Mutating a minibinder against a DUF4279 domain-containing protein

The target is a DUF4279 domain-containing protein from Planococcaceae.

Target sequence: MSSCTNIYCSLNFVSNEVVDLKEFRKDFQLYERLTWVKGDLQFPEYETSTRLESRITIRSEISENNDGESIINAFFEDLLQKKERLLQLKEIYSGEIFFEIIINLESDDSPIVRLQSPHLAFLTELDATLDSYVYDYKERA

Starting binder sequence: MAEKSITLTPDYRDRTVEISVRDGDSSRTERSPAPNEYNSNILRAIRRALGNSDSLEGVELTIEFRS

Computed backbone of the complex, before any changes:
């Protein structure tokens, strides 16, 4: 029995400034494993592992099948309610926003991702990039 | 219902994307580079396919990941 394809997305806020993570935690549940402040050590034992920029990651739930539509829609609906806060933080920290859709392919699945007009407009208003990453370990390992 | 429909079919082996656009009675398909590990081309590819419009009003995007 093979595992299912999973799908998730993330909004990544990147800044060349030191940011106050409390300002983000007020309104967003951060994915802490991929969140750091410029100057943090990636590995405590290596002084040269200093983070060169701040990154705040807000991640969706992960789909447990190849149908990520409801996961993606719920994520956008939540972010849309916080659009003005995102724009404010983007101005305060000169942030850049990268929106990613991640697919971990299993078997011969052919997943489909749909983005509606309000979601595309939201990304455009944030001056965000949109990209997708497909990890098919049979083809890339 | 969306007035315009864009379907992207990425080919990660070729690092390309097939872009199909339906805009009313008009329909066309083209092929464009798709950066897998770089900055996103998806929104730019969509805008280019729509004649470099600043507006994505009424646009629905479908991404089909064919194995």
């Amino acid at each position: 029995m093979s595992s299912c394809t999973n799908i998730y997305c993330s909004l990544n806020f990147v800044s060349n400034e030191v940011v106050d993570l409390k300002e983000f935690r007020k309104d967003f549940q951060l994915y802490e494993r991929l969140t750091w402040v410029k100057g943090d050590l990636q590995f405590p034992e290596y002084e040269t592992s200093t983070r060169l920029e701040s990154r705040i990651t807000i991640r969706s739930e992960i789909s447990e099948n190849n149908d990520g539509e409801s996961i993606i829609n719920a994520f956008f609906e939540d972010l849309l309610q916080k659009k003005e806060r995102l724009l404010q933080l983007k101005e305060i920290y000169s942030g850049e926003i990268f929106f990613e859709i991640i697919i971990n392919l299993e078997s011969d699945d052919s997943p489909i991702v749909r983005l509606q007009s309000p979601h595309l407009a939201f990304l455009t208003e944030l001056d965000a990039t949109l990209d997708s990453y497909v990890y098919d370990y049979k083809e890339r390992a | 219902m969306a007035e315009k429909s864009i379907t992207l079919t990425p080919d990660y082996r070729d690092r390309t994307v097939e872009i199909s656009v339906r805009d009313g009675d008009s329909s066309r398909t083209e092929r464009s580079p798709a950066p897998n590990e770089y900055n996103s081309n998806i929104l730019r590819a969509i805008r280019r396919a729509l004649g470099n419009s600043d507006s994505l009003e009424g646009v629905e995007l479908t991404i089909e990941f064919r194995s």

All structures and binding effects here are model predictions, and experiments might show something different.

Trial 1. What does R13→E/E57→Q/E60→D/L61→V do to the starting binder? In its fourth strand, E60 hydrogen-bonds to target Q116, while L61 pairs its backbone with target L115 and rests against L115 and L120. In its loops, E57 grazes target S117 and R13 has no steady partner. The result is inferior by the score, so the starting design remains the baseline. The variant cannot be placed reliably on the target. Shortening two strand side chains may loosen the fit, but no single mutation can be blamed.

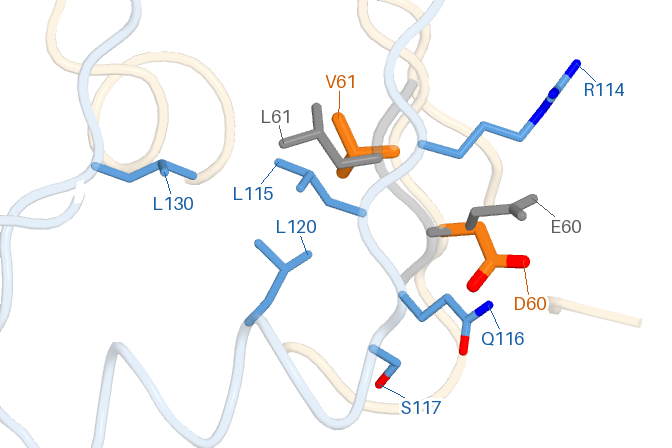
Binder L61→V and E60→D near target L115, Q116 and L120, with old side chains gray, new ones orange and target residues blue. Dashes in these pictures mark polar contacts in a single prediction; the text goes by what most predictions agree on, which may be fewer bonds.

Trial 2. How does the binder respond to F65→Y? This loop phenylalanine sits among target I103, P111, V113, S132 and V134, with a backbone hydrogen bond to P111. The mutation is predicted to be helpful and enters the baseline. Tyrosine keeps all those contacts and adds a hydrogen bond to target S132, while binder N41 gains one to target D131. The site probably suits a ring that covers its nonpolar surface and also offers the serine a hydroxyl.

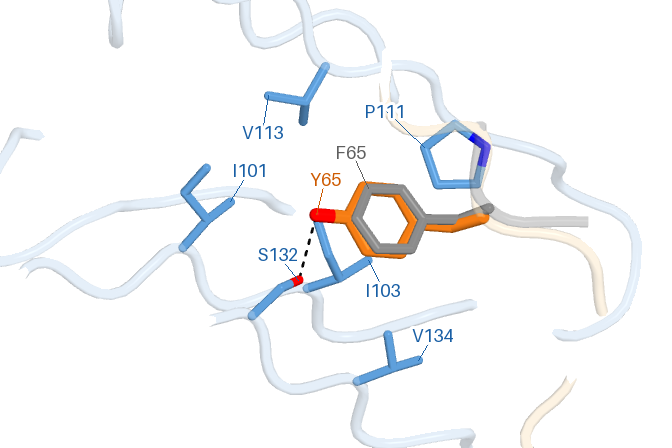
Binder F65→Y among target I103, P111, V113, S132 and V134.

Trial 3. What follows from L56→N, at a loop leucine lying against target L120? The modelled interface deteriorates sharply, and leucine stays. Asparagine still touches target L120 and makes hydrogen bonds with S117, T124 and the L120 backbone, but binder R47 loses its bond to T124. The new polar contacts apparently cannot make up for that loss and for the removal of a hydrophobic side chain from the target helix.

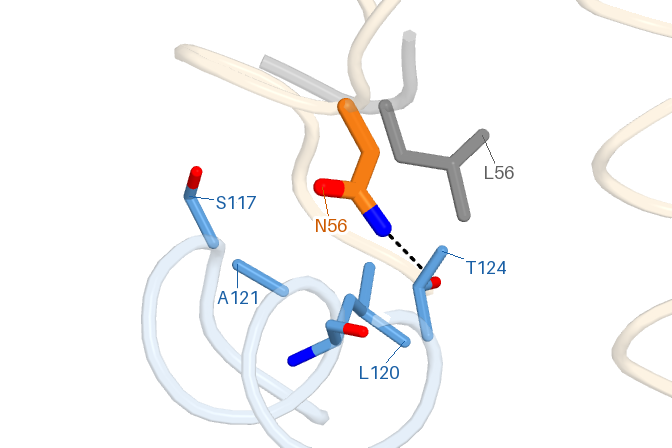
Binder L56→N beside target S117, L120 and T124.

Trial 4. How does L56→S/L61→V/Y65→F/S67→N compare with the baseline? Both binder leucines touch target L120, Y65 hydrogen-bonds to target S132, and the terminal S67 skims the target around D108. The combination is far inferior by the score and is dropped. No dependable bound arrangement emerges. Less hydrophobic cover for target L120 and removal of the tyrosine hydroxyl are plausible causes, in line with trials 2 and 3.

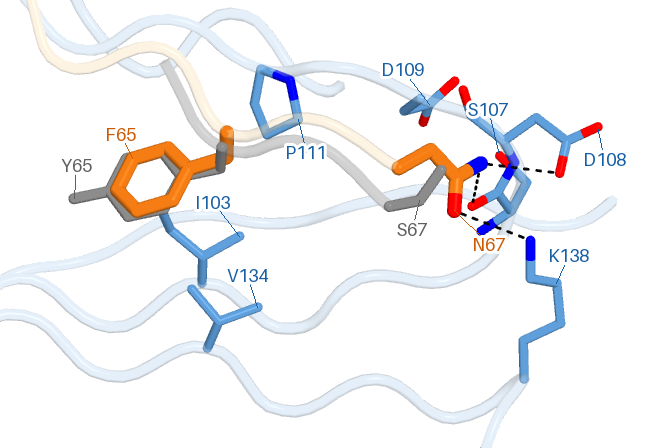
Binder Y65→F and S67→N with target I103, D108, D109, P111 and V134.

Trial 5. What happens with the loop mutations Y12→F/N39→I/N41→D/N52→G? Binder Y12 leans on target V134, and N39 lightly brushes target D131 through Y133. Binder N41 touches target T129 and hydrogen-bonds to D131, while N52 has no lasting contact. The modelled interface improves, and all four mutations carry forward. Binder F12 and D41 keep the contacts with V134 and D131, respectively. New backbone bonds join binder E37, I39 and D41 to target V134, S132 and L130, in that order. Binder Y38 also settles against target Y133, and S67 bonds to the backbone of target D109. The gain probably comes from the loop pairing along the target strand, though no one mutation can take the credit.

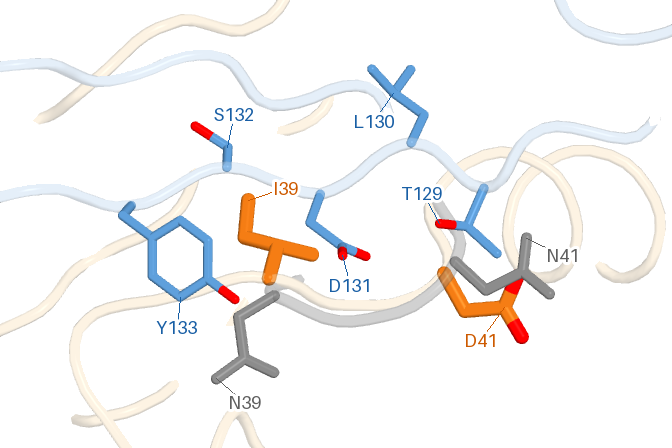
Binder N41→D and N39→I alongside target T129 through Y133.

Trial 6. What is the effect of S40→M, where the loop serine only grazes target L130 and D131? It is predicted to be harmless, with no clear benefit, so the baseline keeps serine. Methionine makes the same faint contacts, and binder S67 loses its bond to target D109. The longer side chain seems to find little extra surface to cover here.

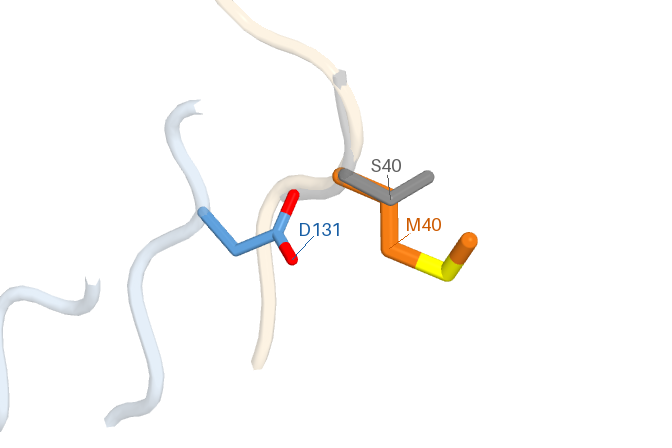
Binder S40→M next to target D131.

Trial 7. How does the design fare with I42→F/V59→M/Y65→I? In the binder helix, I42 lies against target L130 and D131 and shares a backbone bond with L130. Strand residue V59 bonds to target S117 and touches L120, and Y65 occupies the site around target V113 and S132. This set is predicted to be very harmful and is discarded. Its position on the target is uncertain. Losing the tyrosine ring and hydroxyl could be responsible, as could crowding from the other two replacements.

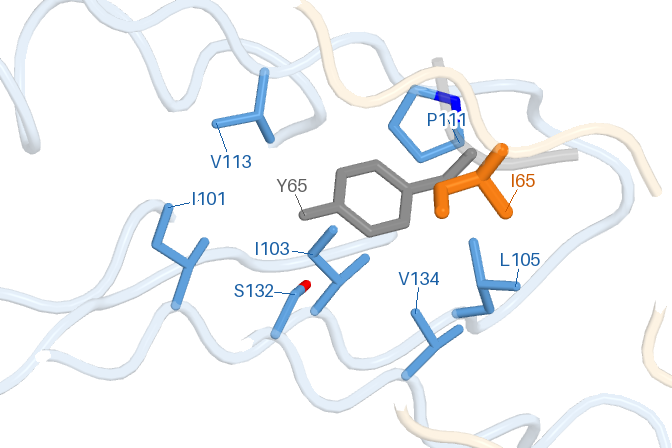
Binder Y65→I among target I103, P111, V113 and S132.

Trial 8. What comes of E37→D/D41→N/L43→T/L56→F? Binder E37 and D41 pair their backbones with target V134 and L130, while the helix residue L43 touches target L130 and L56 touches target L120. The modelled interface deteriorates, leaving the baseline unchanged. All those contacts survive, and F56 even adds contact with target T124 and a backbone bond to S117. The contacts alone do not explain the decline.

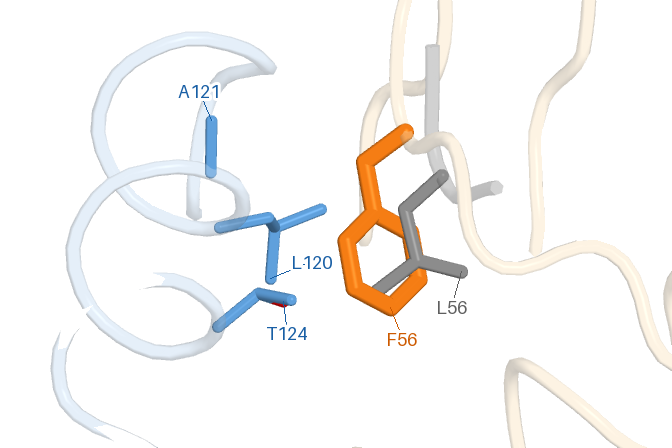
Binder L56→F beside target L120, A121 and T124.

Trial 9. Where does Y38→S/I39→S/Y65→F leave the binder? Its Y38 rests on target Y133, while I39 and Y65 both hydrogen-bond to target S132, the former through its backbone. By the score the variant is inferior, and it is set aside. The serines preserve the loop's contacts, but F65 no longer bonds to or touches target S132. Undoing trial 2 probably contributes, and the small serines may also support the paired loop less well.

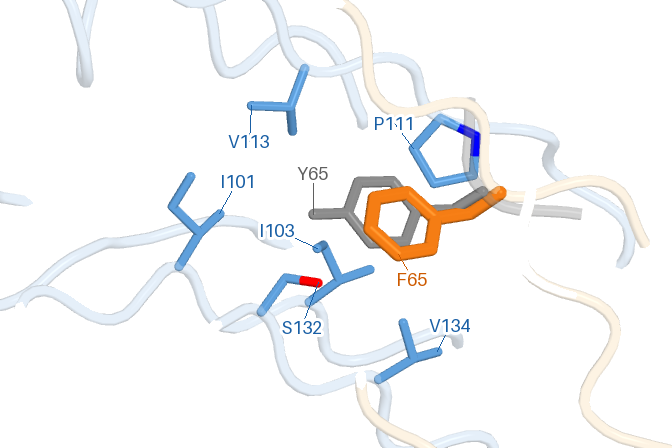
Binder Y65→F with target I103, P111, V113, S132 and V134.

Trial 10. What does L43→I/E57→M/I63→V change? Binder L43 touches target L130, E57 brushes target S117, and strand residue I63 pairs its backbone with target V113. Together the mutations are predicted to be harmful, and none is kept. The pairing holds, I43 additionally reaches target L123 and T124, and M57 remains peripheral. Binder L56 now touches target T124, but R47 loses its bond there and E60 no longer lies against target Q116. These neighboring losses may outweigh the added packing.

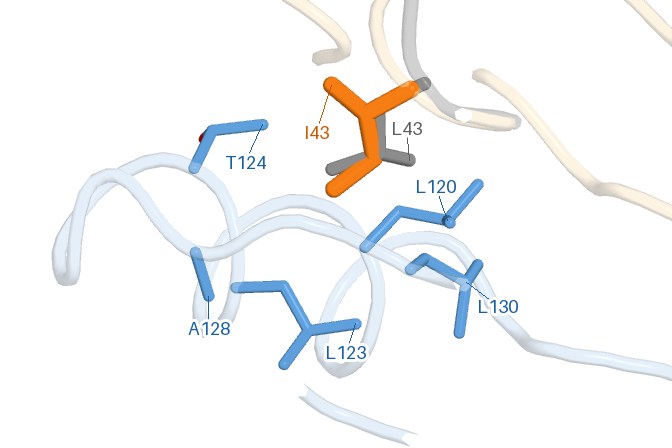
Binder L43→I near target L123, T124 and L130.

Trial 11. Does S27→H matter, at a position in the binder's third strand with no steady target contact? The modelled interface is essentially unchanged, and the baseline stands. Histidine finds no lasting partner either, presumably because the position lies away from the binding surface.

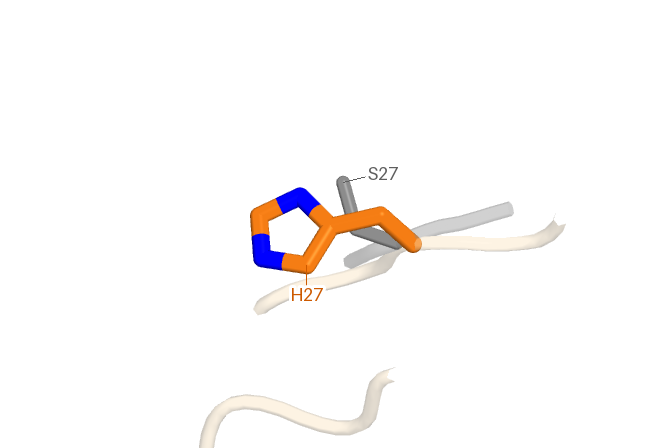
Binder S27→H, with no target residue near enough to be drawn.

Trial 12. What results from F12→Y/R47→S/L56→D/T62→L? Binder F12, L56 and T62 rest against target V134, L120 and R114, respectively, and the helix residue R47 hydrogen-bonds to target T124. The design is far inferior by the score and goes no further. It has no trustworthy placement on the target. A charge beside nonpolar L120 is a reasonable suspect given trial 3, as is losing the arginine's reach, but their effects cannot be separated here.

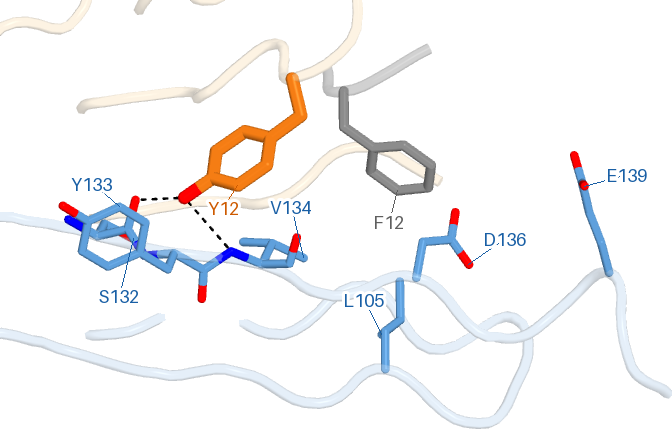
Binder F12→Y near target Y133, V134 and D136.

Trial 13. How does S20→A/A34→N/S40→M perform? Binder S20, in the second strand, and A34, in a loop, have no steady target contacts, while S40 skims target L130 and D131. The combination is superior by the score and becomes the baseline. Methionine now lies against target D131, although binder D41 comes close to that residue's like charge and S67 loses its bond to target D109. Binder A20 and N34 stay out of contact. Since S40→M alone made little difference, one or both may act indirectly, perhaps by adjusting the fold or loop.

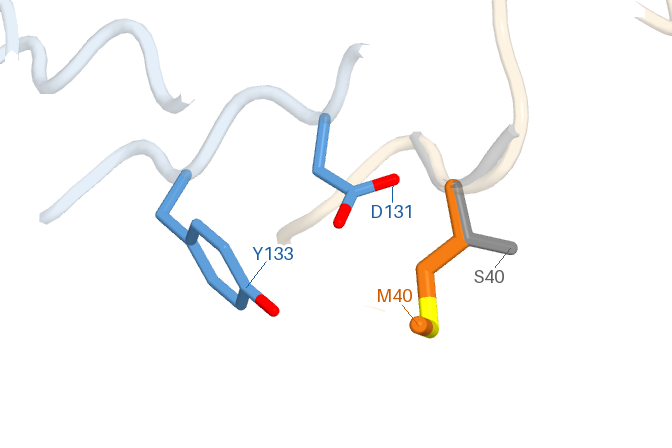
Binder S40→M beside target D131 and Y133.

Trial 14. What about L61→F, where the strand leucine pairs its backbone with target L115 and touches L120? The mutation is predicted to be very harmful, so leucine remains. Phenylalanine keeps the backbone bond but rests on L115 instead of L120, and binder E37 loses its pairing with target V134. New contacts from binder L56 and S67 do not compensate. The ring may be too bulky here, shifting the binder enough to disturb the paired loop.

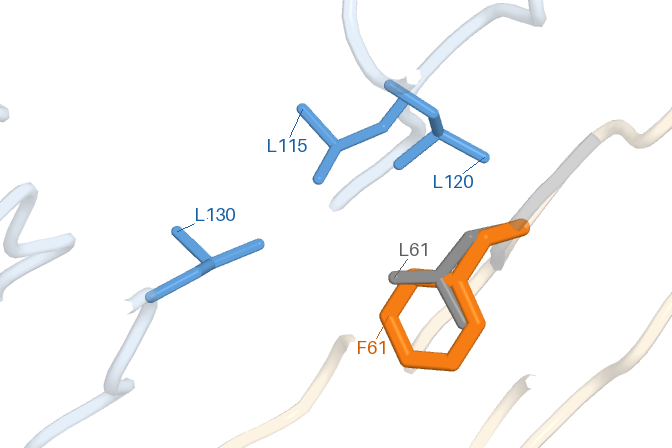
Binder L61→F among target L115, L120 and L130.

Trial 15. What happens when R47→N replaces the helix arginine that hydrogen-bonds to target T124? The modelled interface deteriorates, and arginine is retained. Asparagine has no steady target contact, and binder M40 comes away from target D131, though S67 now touches target D108. Asparagine can form hydrogen bonds but is probably too short to reach the threonine.

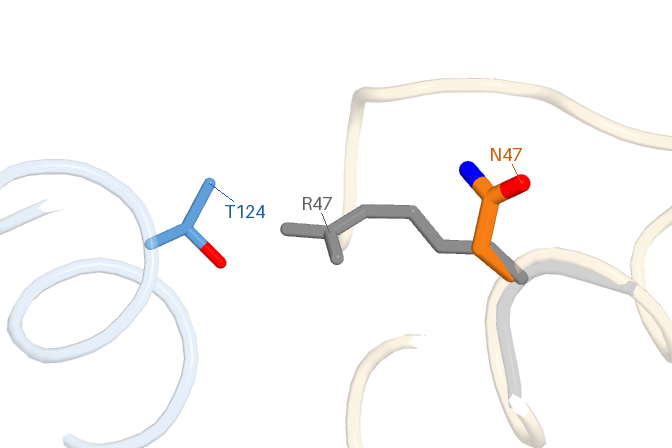
Binder R47→N near target T124.

Trial 16. How does the binder take F12→R/I42→F/L43→Q? Its F12 touches target V134, both helix residues lie against target L130, and I42 also touches D131 and bonds to the L130 backbone. By the score this variant is far inferior, and the baseline holds. Binder R12 gains a salt bridge to target D136, but F42 shifts to target S132, and Q43 trades packing on target L130 for a bond to its backbone. Binder E37, Y38 and I39 all lose their contacts with the target strand. Disturbing the hydrophobic fit at L130 may peel the neighboring loop away.

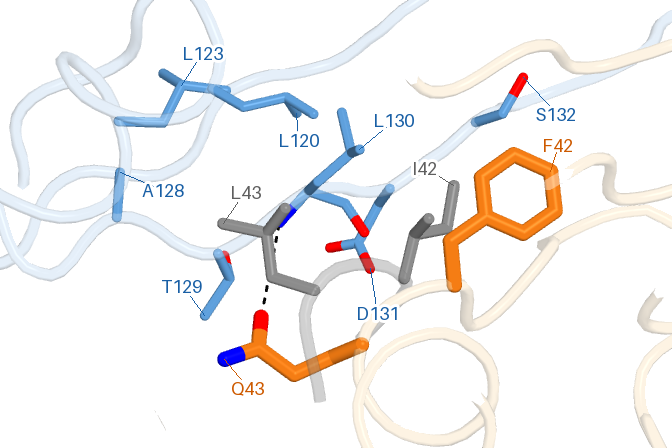
Binder L43→Q and I42→F around target L130, D131 and S132.

Trial 17. What does Y38→F/E57→K/E60→I/Y65→A bring? Binder Y38 touches target Y133, E57 grazes target S117, E60 bonds to target Q116, and Y65 spans the site from target I103 to V134. The modelled interface deteriorates greatly, and the mutations are dropped. Binder F38 and K57 behave much as before, while I60 leaves Q116 for target R114. Binder A65 touches target I103, L105 and P111 but no longer reaches V113, S132 or V134. The missing ring and lost hydrogen bonds are likely causes, in unknown proportion.

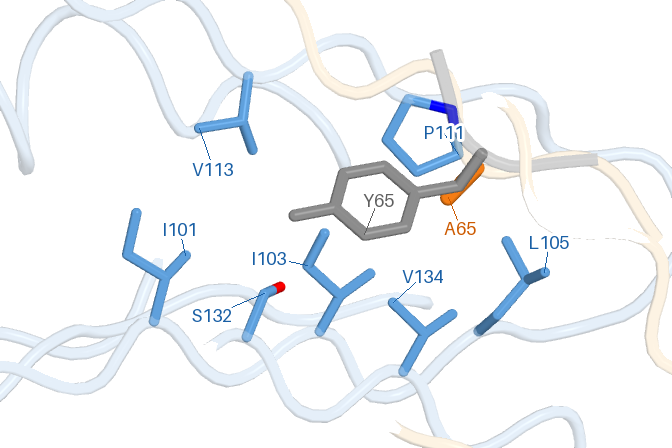
Binder Y65→A among target I103, L105, P111, V113, S132 and V134.

The best design overall comes from trial 13 and carries Y12→F/S20→A/A34→N/N39→I/S40→M/N41→D/N52→G/F65→Y. It is far superior to the start by the score, and its interface is predicted with confidence.

Final binder sequence: MAEKSITLTPDFRDRTVEIAVRDGDSSRTERSPNPNEYIMDILRAIRRALGGSDSLEGVELTIEYRS

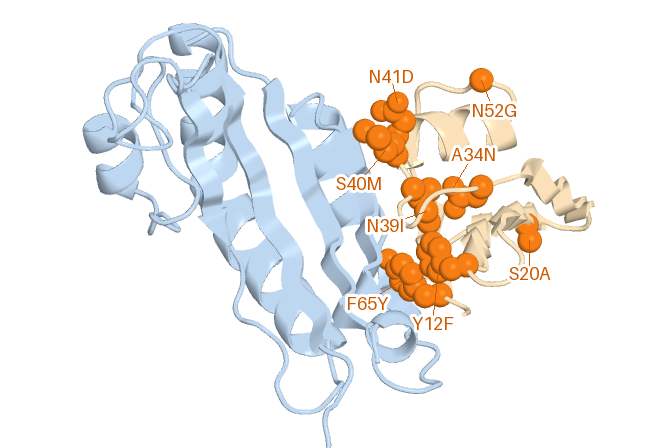
The final complex, with the target pale blue, the binder pale orange and side chains that differ from the start as orange spheres.

What, then, does this target want from a binder? The predictions favor backbone pairing along two stretches. Binder V59, L61, I63 and Y65 pair with target S117, L115, V113 and P111, while binder E37, I39, D41 and I42 follow the target strand from V134 to L130.

Among binder side chains, single mutations support tyrosine at 65, with a ring for the nonpolar site and a hydroxyl for target S132. They also support leucines at 56 and 61 against target L120, and a long hydrogen-bond donor, arginine, at 47 for target T124. Grouped mutations suggest, less firmly, keeping aliphatic I42 and L43 on target L130, glutamate at 60 for target Q116, and aromatic rings at 12 and 38 for target V134 and Y133.

The predictions disfavor polar residues at binder position 56, a bulky ring at 61, a short side chain at 47 and loss of the tyrosine at 65. Extra hydrogen bonds or a salt bridge are not expected to repay the loss of the hydrophobic fit and backbone pairing.